# An antibody Fv against the Mos1 transposase HTH domain-containing protein of Parelaphostrongylus tenuis

The surface covered by this antibody Fv was a largely helical face of the Mos1 transposase HTH domain-containing protein from Parelaphostrongylus tenuis, where hydrophobic side chains lay among polar and charged ones. All structures and outcomes described here were computed, and none was tested experimentally.

Target sequence, possibly one domain of the protein: MELNREQKRLLMISEYKVGTNAADTVRRINEAWDEGTVGKTAVYDNFKEFKAGNERYRFRRRLL

Starting design: VH: EVQLVQSGGDLVQPGGSLRLSCAVSGFTFIFSLMTWVRQAPGRGLEWVSLIGILGNTFYADSVKGRFTISRDNSKNTLYLQMNSLRVEDTAVYYCARTYVTIGTSELFDYWGQGTLVTVSS VL: DIQMTQSPSALSASVGDRVTITCQASQDISKFLNWYQQKPGKAPKLLIYDASKLHTGVPSRFSGGGSGTDFTFTISSLQPEDIATYYCHQTFGEQATFGQGTKVELK

Modelled complex:
């Protein structure tokens, strides 16, 4: 039942790539596994890191 | 050894239904995104659908409302339910594991053997 | 949707030739582009991801480059086993799309 760091990161990446926002990601992961599986801060920090890649570029393209 | 074993292909009439299966072994299915890709005879590859680790689904516009991707994690099996089939749905259907990392493309690194679906009168 | 246009649609080359295939995206897709090889009757095989990174086990004669809208795929010295159809693939947009394919034949 306990997820390791890499498994939690995979869940976050998967939700990010399919367009789930950070708040919904916290809720969806914790509903699917156990309450408290991921923290709000950890998800937001990971999403910020994912955006620092090339998501800034993709985000602007989607808005056009 | 990674295996994606497909089944469920058949000849069906227009308007009919069919369910494709993709049974997986050799990797941790519950932590993988999964994709269906099709290829009409003599034609190129066309993405059909993606299912996320937590069950979010995405579809090509050409199949929205007619096809349903699903997964059964207890059976390590991916499904594609195809309803209201049309002649233009005739293709070999492949399942593929979708792998993602930060700052990378979604890549289809393991593929099933393909299964033929023929929609014809 | 993002359209992917490959050039050429087909080519003939001799063993040892340098083969170059291009792929153009209808909008900027950064480096989110893959290349696949498909032999008749077989599933596609991933060769290159993120425009230029070789997938594990892929021979070094295969390479890729580009970013934005213009991408290249190169076989530095064509071998008989490289006869196949090659596809580019973008995953930047919500609708993942493939190029139409490039058939590589022996001359």
């Amino acid at each position: 039942m306990e997820l390791n760091r890499e498994q939690k990161r995979l869940l976050m990446i998967s939700e990010y790539k399919v367009g789930t926002n950070a708040a919904d990601t916290v809720r969806r992961i914790n509903e699917a596994w156990d309450e408290g599986t991921v923290g709000k801060t950890a998800v937001y920090d990971n999403f910020k890191e994912f955006k620092a890649g090339n998501e800034r570029y993709r985000f602007r393209r989607r808005l056009l | 050894e990674v295996q994606l074993v497909q089944s469920g292909g058949d000849l069906v009439q227009p308007g009919g239904s069919l369910r494709l299966s993709c049974a997986v072994s050799g990797f941790t299915f519950i932590f993988s995104l999964m994709t269906w890709v099709r290829q009409a005879p003599g034609r190129g590859l066309e993405w059909v659908s993606l299912i996320g680790i937590l069950g979010n689904t995405f579809y090509a516009d050409s199949v929205k409302g007619r096809f349903t991707i699903s997964r059964d994690n207890s059976k390590n099996t991916l499904y594609l339910q195809m309803n209201s089939l049309r002649v233009e749905d005739t293709a070999v259907y492949y399942c593929a594991r979708t792998y993602v990392t930060i700052g990378t493309s979604e890549l289809f690194d393991y593929w099933g053997q393909g299964t033929l679906v023929t929609v014809s009168s | 949707d993002i359209q992917m246009t490959q050039s050429p649609s087909a080519l003939s080359a001799s063993v040892g030739d340098r083969v170059t295939i291009t792929c153009q995206a209808s909008q900027d897709i950064s480096k989110f582009l893959n290349w696949y090889q498909q032999k008749p009757g077989k599933a596609p095989k991933l060769l290159i991801y993120d425009a230029s990174k070789l997938h594990t086990g892929v021979p070094s004669r295969f390479s890729g480059g580009g970013s934005g809208t213009d991408f290249t795929f190169t076989i530095s010295s064509l071998q008989p086993e490289d006869i196949a159809t090659y596809y580019c693939h973008q995953t930047f947009g919500e609708q993942a799309t493939f190029g139409q394919g490039t058939k590589v034949e022996l001359k």

Numbering runs sequentially along each chain. Binder residues carry the label VH or VL, and unlabelled residues belong to the target.

At the start, VH CDR-H1 covered the patch around Leu11 and Trp33, CDR-H2 lay across Ser14, Val18 and Arg28, and CDR-H3 reached Ile13, Lys17 and Phe50. VL met the stretch from Tyr57 to Arg61. Each step was compared with the baseline, the best design up to that point.

## Step 1: VL Phe32Lys

VL Phe32, in CDR-L1, rested against Arg58. Its swap to lysine was predicted to be harmless but brought no gain, so the baseline stood. The binder shifted, and the lysine hydrogen-bonded to Asn54 while sitting near Lys17. Repulsion between the positive charges may have offset the new bond.

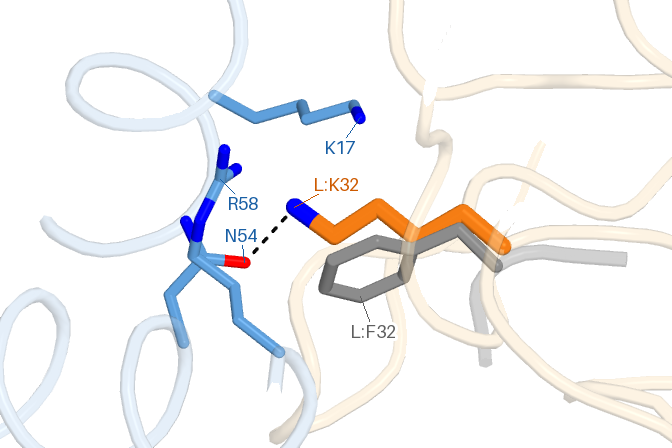
VL Phe32Lys, with the old side chain in gray, the new one in orange, and target Lys17, Asn54 and Arg58 in blue. In every panel, a dashed line is a polar contact in that particular model; the text follows the consensus of the predictions, so the two can differ.

## Step 2: VL Phe92Tyr

This swap added a hydroxyl to a CDR-L3 ring that lay against Arg58 and Arg61. It came out level in the prediction and was not kept. The tyrosine only grazed Lys17, and the binder moved, drawing VH Ile102 off Ile13 and Phe50. New VH contacts with Ser14, Tyr16 and Trp33 perhaps compensated.

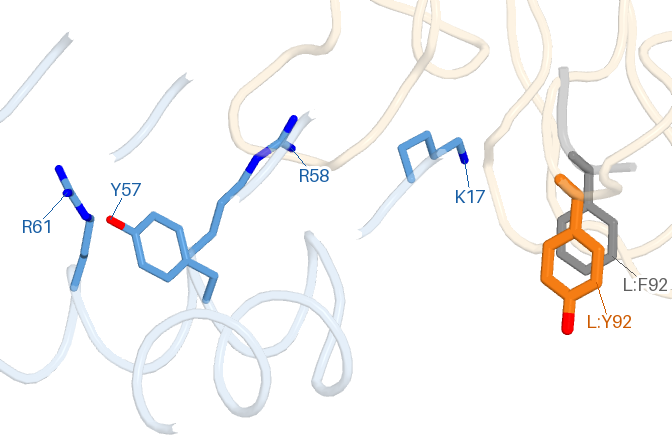
VL Phe92Tyr with target Lys17, Arg58 and Arg61.

## Step 3: VH Asn56Asp

In CDR-H2, VH Asn56 touched Val18 and hydrogen-bonded to Thr20 and Arg28. Aspartate made little predicted difference, and asparagine stayed. The carboxylate formed salt bridges with Arg28 and Arg62, but nearby Glu15 and the lost bond to Thr20 may have cancelled their benefit.

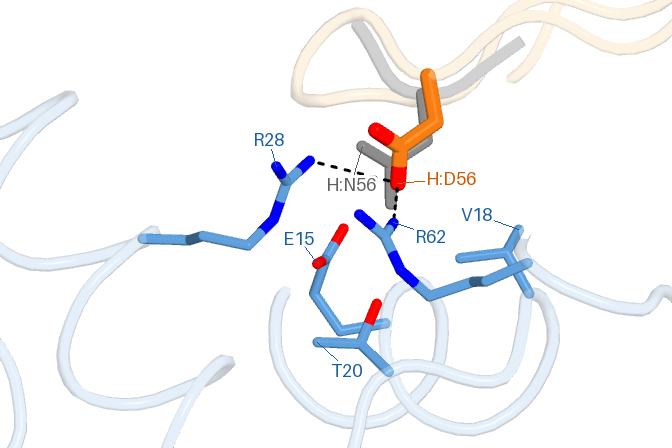
VH Asn56Asp with target Glu15, Thr20, Arg28 and Arg62.

## Step 4: VH Val100Ile

VH Val100, which leaned on Lys17 from CDR-H3, was lengthened to isoleucine. The swap was predicted to be neutral and was set aside. Isoleucine reached Ile13 as well as Lys17, apparently too small an addition to matter.

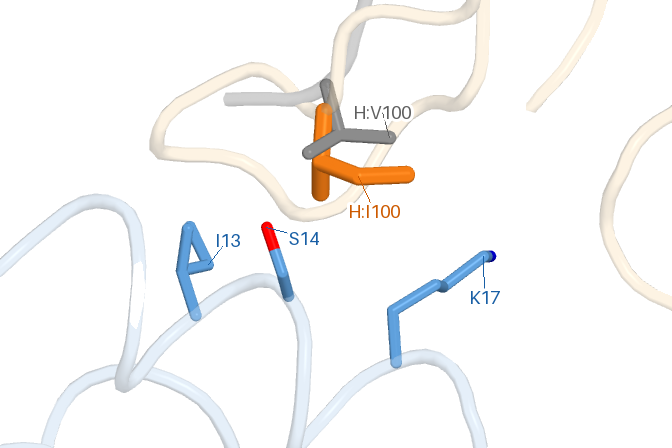
VH Val100Ile with target Ile13, Ser14 and Lys17.

## Step 5: VH Asn56Tyr

Tyrosine replaced VH Asn56 beside Val18, Thr20 and Arg28. The variant came out behind in the prediction and was dropped. It could not be placed reliably on the target, possibly because a rigid ring fitted poorly where small polar side chains had been accepted.

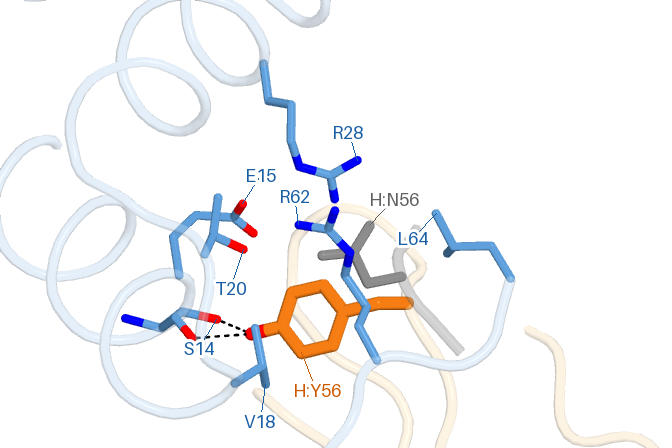
VH Asn56Tyr with target Val18, Thr20 and Arg28.

## Step 6: VH Leu54Val, VH Phe58Trp and VL Gln27Ser

Within CDR-H2, VH Leu54 nestled among Glu15, Arg28 and Ile29, and VH Phe58 covered Val18. VL Gln27 had no lasting partner. Swapping them for valine, tryptophan and serine was predicted to be harmful, and the baseline held. No dependable binding arrangement emerged. Valine may have been too short or tryptophan too large, but neither was tried alone.

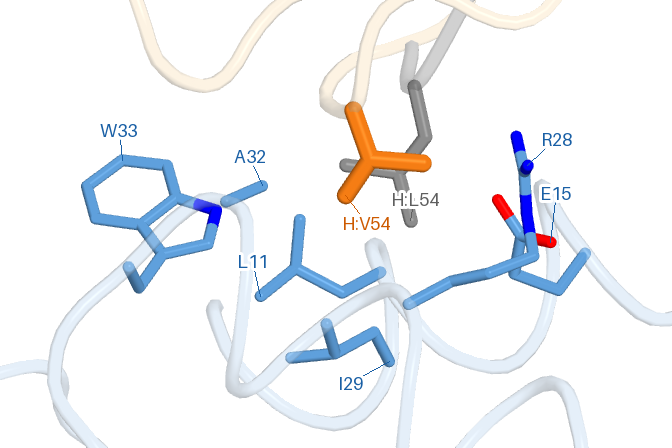
VH Leu54Val with target Glu15, Arg28, Ile29 and Trp33.

## Step 7: VH Ile102Gln, VH Thr104Asp and VL Phe92Tyr

Two swaps made CDR-H3 more polar, at VH Ile102, which contacted Ile13 and Phe50, and VH Thr104, which brushed Lys17. Tyrosine again replaced VL Phe92 beside Arg58 and Arg61. The set fell behind in the prediction and was discarded, its placement uncertain. Since the tyrosine alone had been harmless, suspicion fell on the polar groups near a hydrophobic patch.

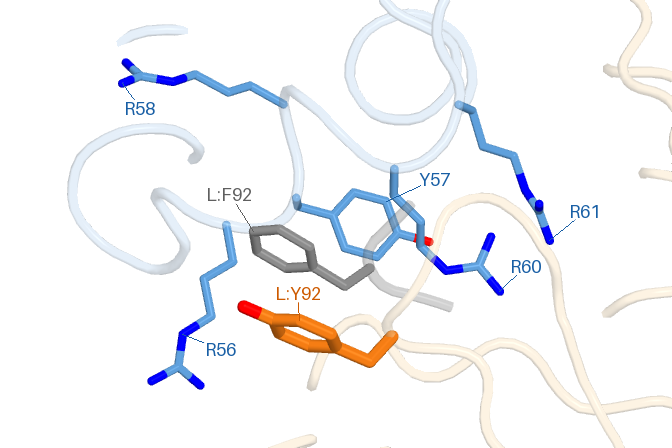
VL Phe92Tyr with target Tyr57, Arg58 and Arg61.

## Step 8: VH Phe31Gln, VL Gln27Trp and VL Asp28Met

VH Phe31 of CDR-H1 sat among Leu3, Gln7, Leu11 and Trp33. In CDR-L1, VL Asp28 touched Arg61, while VL Gln27 lacked a regular contact. The three swaps together were predicted to be harmful and were not retained. The modelled complex was unreliable, but removing a ring from a mostly nonpolar cluster was a plausible cause.

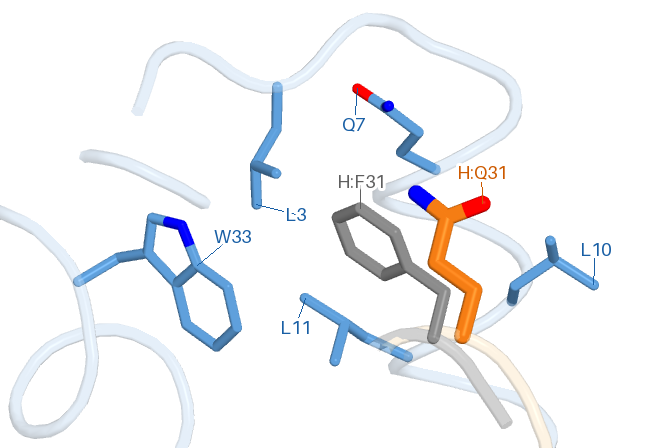
VH Phe31Gln with target Leu3, Gln7, Leu11 and Trp33.

## Step 9: VH Phe31Ser, VH Leu50Phe and VH Ile53Lys

Serine replaced VH Phe31 in that same cluster, and phenylalanine replaced VH Leu50, which had no settled contact. Lysine replaced VH Ile53, which lay on Leu11 and Ser14. This design came out behind in the prediction, leaving the baseline in place. No trustworthy pose was found. The loss of two hydrophobic contact residues was the likeliest explanation, though no single swap could be blamed.

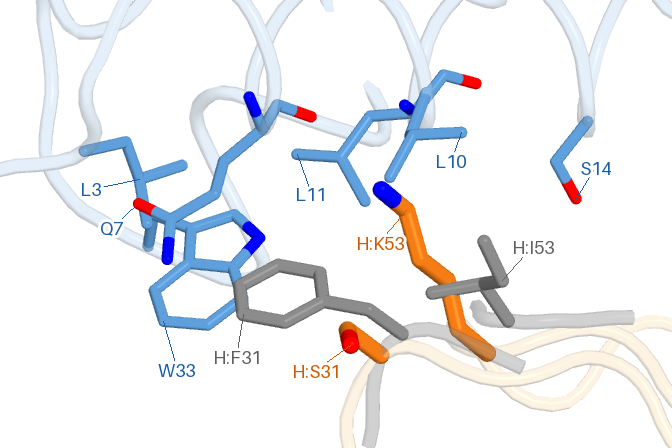
VH Phe31Ser and VH Ile53Lys, laid onto the earlier design's pose, with target Leu3, Leu11, Ser14 and Trp33.

## Step 10: VH Leu33Tyr, VH Ile102Leu and VL Asp28Leu

VH Leu33 of CDR-H1 skimmed Ser14 and Val18, VH Ile102 met Ile13 and Phe50, and VL Asp28 met Arg61. The prediction put the triple swap behind, and it was dropped. Without a well-defined complex, contacts could not explain the loss.

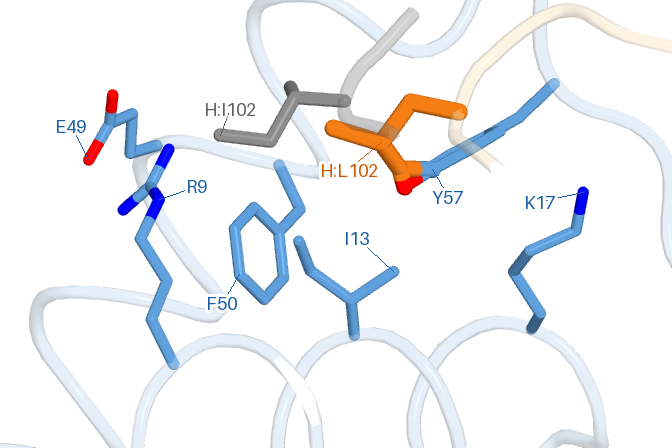
VH Ile102Leu with target Arg9, Ile13 and Phe50.

## Step 11: VH Asn56Lys

Lysine took the place of VH Asn56, the neighbour of Val18 and hydrogen-bond partner of Thr20 and Arg28. It came out ahead in the prediction and entered the baseline. The lysine lay along Val18 and hydrogen-bonded to that residue's backbone. Given that aspartate had been neutral and tyrosine harmful, the position seemed to reward a slender, flexible chain able to reach the backbone.

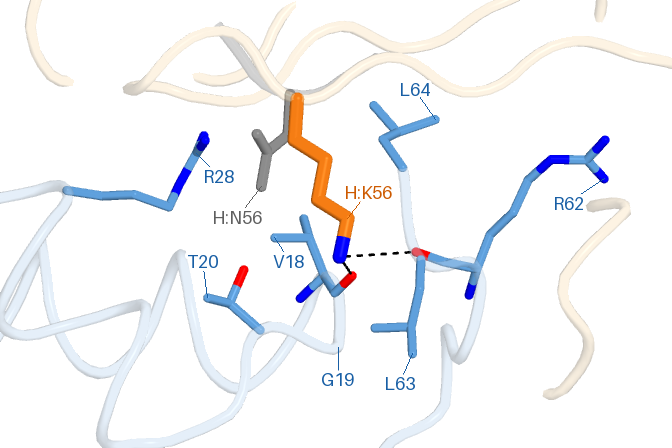
VH Asn56Lys with target Val18, Gly19, Thr20 and Arg28.

## Step 12: VH Leu54Phe

In the new baseline, VH Leu54 fitted against Glu15, Arg28, Ile29 and Trp33, with a backbone hydrogen bond to Arg28. Phenylalanine was predicted to be harmful, so leucine remained. The ring kept the same neighbours but the hydrogen bond vanished, and as the binder shifted, VH Ile102 left Ile13 and VH Glu106 lost a salt bridge to Arg60. The site probably could not take the ring without displacing the binder.

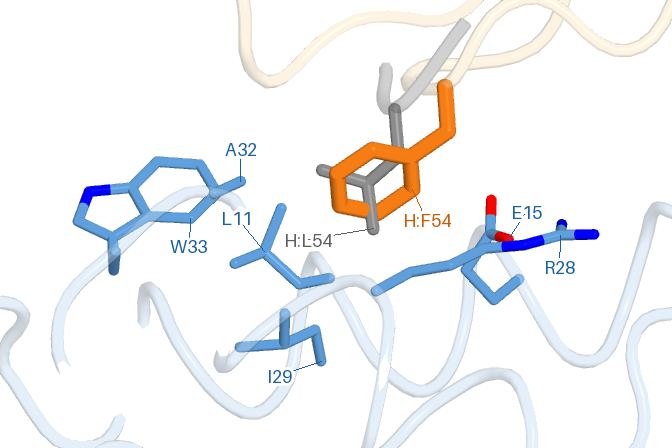
VH Leu54Phe with target Glu15, Arg28, Ile29 and Trp33.

## Step 13: VH Thr57Phe, VH Ile102Tyr and VL Asp28Tyr

Three aromatic residues went in together. Of those replaced, only VH Ile102 was consistently touching the target in this baseline, at Ile13, Tyr16 and Phe50. The combination was predicted to be helpful, and all three swaps were carried forward.

In a shifted pose, VH Tyr102 lay against Arg9, while VL Tyr28 hydrogen-bonded to Glu55 and touched Phe59. VH Phe57 found no partner. VH Ile53 gained contact with Leu10 and a backbone bond to Ser14, although VH Lys56 lost its bond to Val18. The benefit may have come from either tyrosine or from the overall reseating.

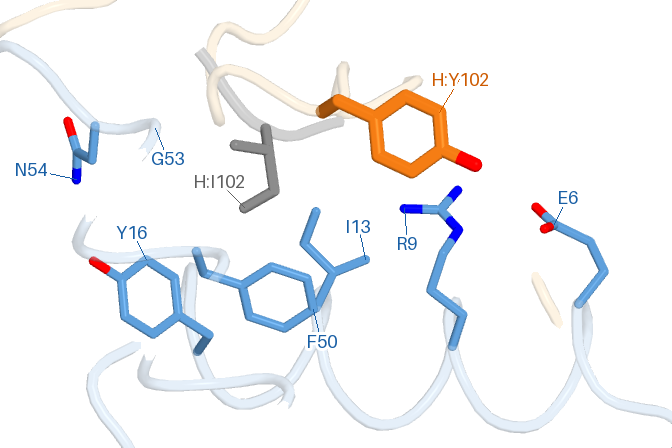
VH Ile102Tyr with target Arg9, Ile13, Tyr16 and Phe50.

## Step 14: VL Tyr28Val

Valine replaced the new VL Tyr28, which had engaged Glu55 and Phe59. The swap was predicted to be harmless but no better, and tyrosine stayed. Valine settled against Tyr57 instead, suggesting that the tyrosine's particular contacts were dispensable.

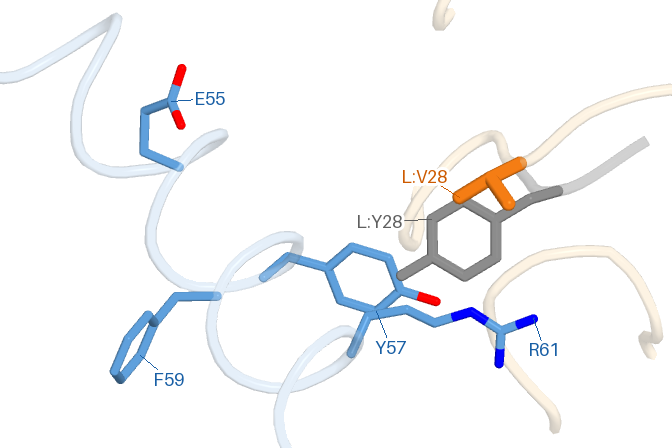
VL Tyr28Val with target Glu55, Tyr57 and Phe59.

## Step 15: VH Ile53Phe, VH Leu54Ile and VH Tyr102Phe

VH Ile53 covered Leu10, Leu11 and Ser14, VH Leu54 covered Glu15, Arg28 and Ile29, and VH Tyr102 touched Arg9. With all three swapped, the design came out far behind in the prediction and was rejected. No convincing pose remained. Altered bulk and branching may have disturbed the CDR-H2 backbone bonds to Ser14 and Arg28, though the missing tyrosine hydroxyl could also have mattered.

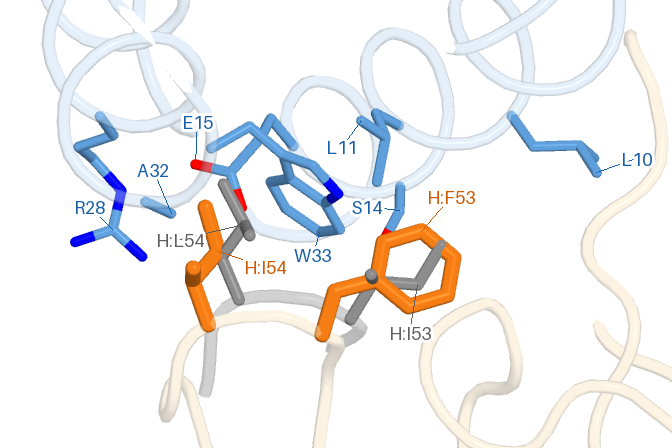
VH Leu54Ile and VH Ile53Phe with target Leu11, Ser14, Glu15 and Arg28.

## Step 16: VH Phe58Lys

VH Phe58, resting on Val18, became lysine. The prediction placed this variant ahead, making it the baseline. Lysine preserved the Val18 contact and added a hydrogen bond to the backbone of Lys17. Elsewhere, VH Leu50 reached Val18 and VH Tyr102 gained a backbone bond to Arg9, while VL Tyr28 left Glu55 and Phe59. The likely advantage was a side chain that offered both a nonpolar stem and a hydrogen-bonding tip.

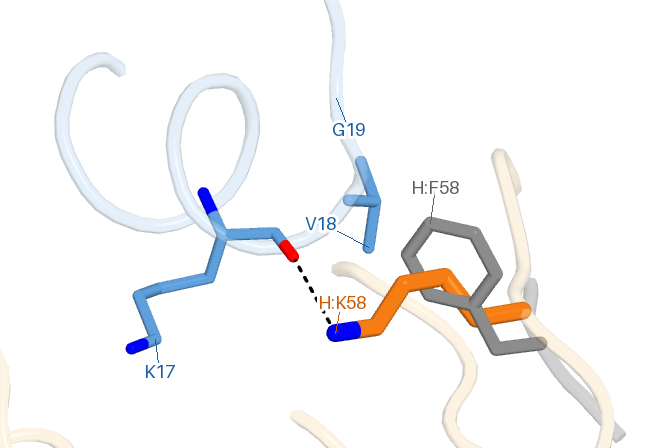
VH Phe58Lys with target Lys17, Val18 and Gly19.

## Step 17: VH Leu33Glu, VH Glu106Tyr and VL Tyr28Gln

VH Leu33 touched Ser14, VH Glu106 of CDR-H3 formed a salt bridge with Lys17, and VL Tyr28 now lay on Tyr57 and Arg58. Swapping the three was predicted to be very harmful, and the baseline was unchanged.

VH Glu33 hydrogen-bonded to Ser14 and took over the salt bridge, VH Tyr106 still touched Lys17, and VL Gln28 lost hold of the target. VH Leu50, VH Val100 and VH Tyr102 also lost contacts. Burying a carboxylate at VH position 33 may have cost more than its bonds repaid, but the swaps were not separated.

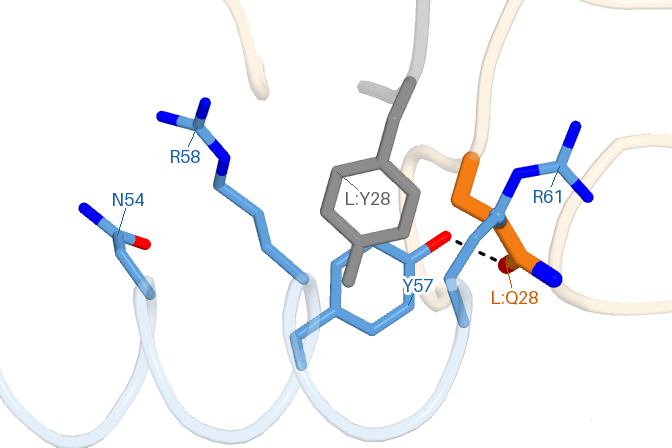
VL Tyr28Gln with target Tyr57, Arg58 and Arg61.

## Step 18: VL Lys31Arg

VL Lys31 of CDR-L1 had no persistent contact with the target. Arginine came out about even in the prediction and was not adopted. It reached Tyr57, but small gains were perhaps balanced by CDR-H3 contacts lost at Ile13 and Lys17.

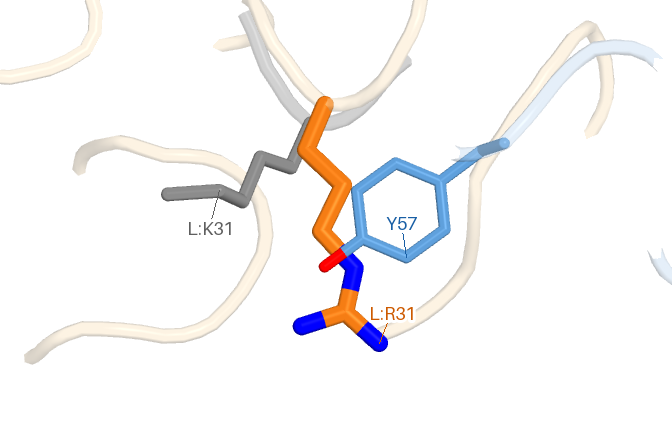
VL Lys31Arg with target Tyr57.

## The resulting design

The best design was that of step 16, carrying VH Asn56Lys, VH Thr57Phe, VH Phe58Lys, VH Ile102Tyr and VL Asp28Tyr. It came out far ahead of the start in the prediction, with a confidently modelled interface.

Final sequence: VH: EVQLVQSGGDLVQPGGSLRLSCAVSGFTFIFSLMTWVRQAPGRGLEWVSLIGILGKFKYADSVKGRFTISRDNSKNTLYLQMNSLRVEDTAVYYCARTYVTYGTSELFDYWGQGTLVTVSS VL: DIQMTQSPSALSASVGDRVTITCQASQYISKFLNWYQQKPGKAPKLLIYDASKLHTGVPSRFSGGGSGTDFTFTISSLQPEDIATYYCHQTFGEQATFGQGTKVELK

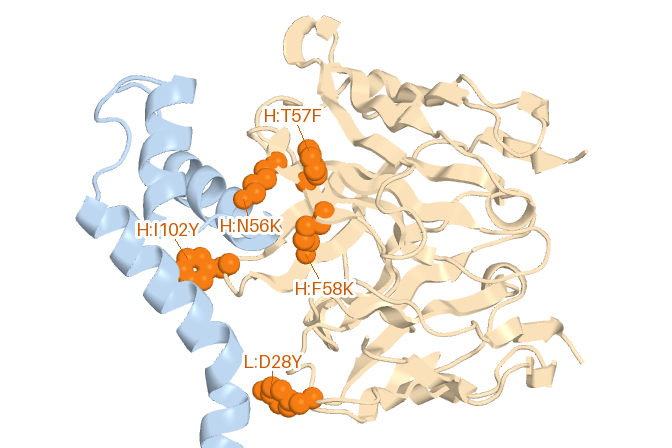
The whole final complex, with the target pale blue, the binder pale orange and the side chains that differ from the start as orange spheres.

## What this target wants from a binder

The predictions favored an interface carried mainly by VH. Its hydrophobic centre was VH Phe31 against Leu3, Leu11 and Trp33, together with VH Ile53 and VH Leu54, which combined aliphatic packing with backbone bonds to Ser14 and Arg28. Beside Val18, lysine was favored at both VH 56 and VH 58, each supported by a single swap.

In CDR-H3, the favored design set VH Tyr102 against Arg9 and Glu49, VH Val100 and VH Thr104 against Ile13, and VH Glu106 opposite Lys17, although their separate contributions were not established. VL was more permissive, accepting single swaps at positions 28, 31, 32 and 92 with little predicted effect.

The clearest things to avoid were phenylalanine at VH 54 and tyrosine at VH 56. On the weaker evidence of combined swaps, the predictions also disfavored polar residues at VH 31, reshaping VH 53 and VH 54, and moving the acidic group from VH 106 to VH 33. A new salt bridge did not by itself improve a design, and the predictions favored keeping the hydrophobic centre intact while flexible side chains reached the target's backbone around Lys17 and Val18.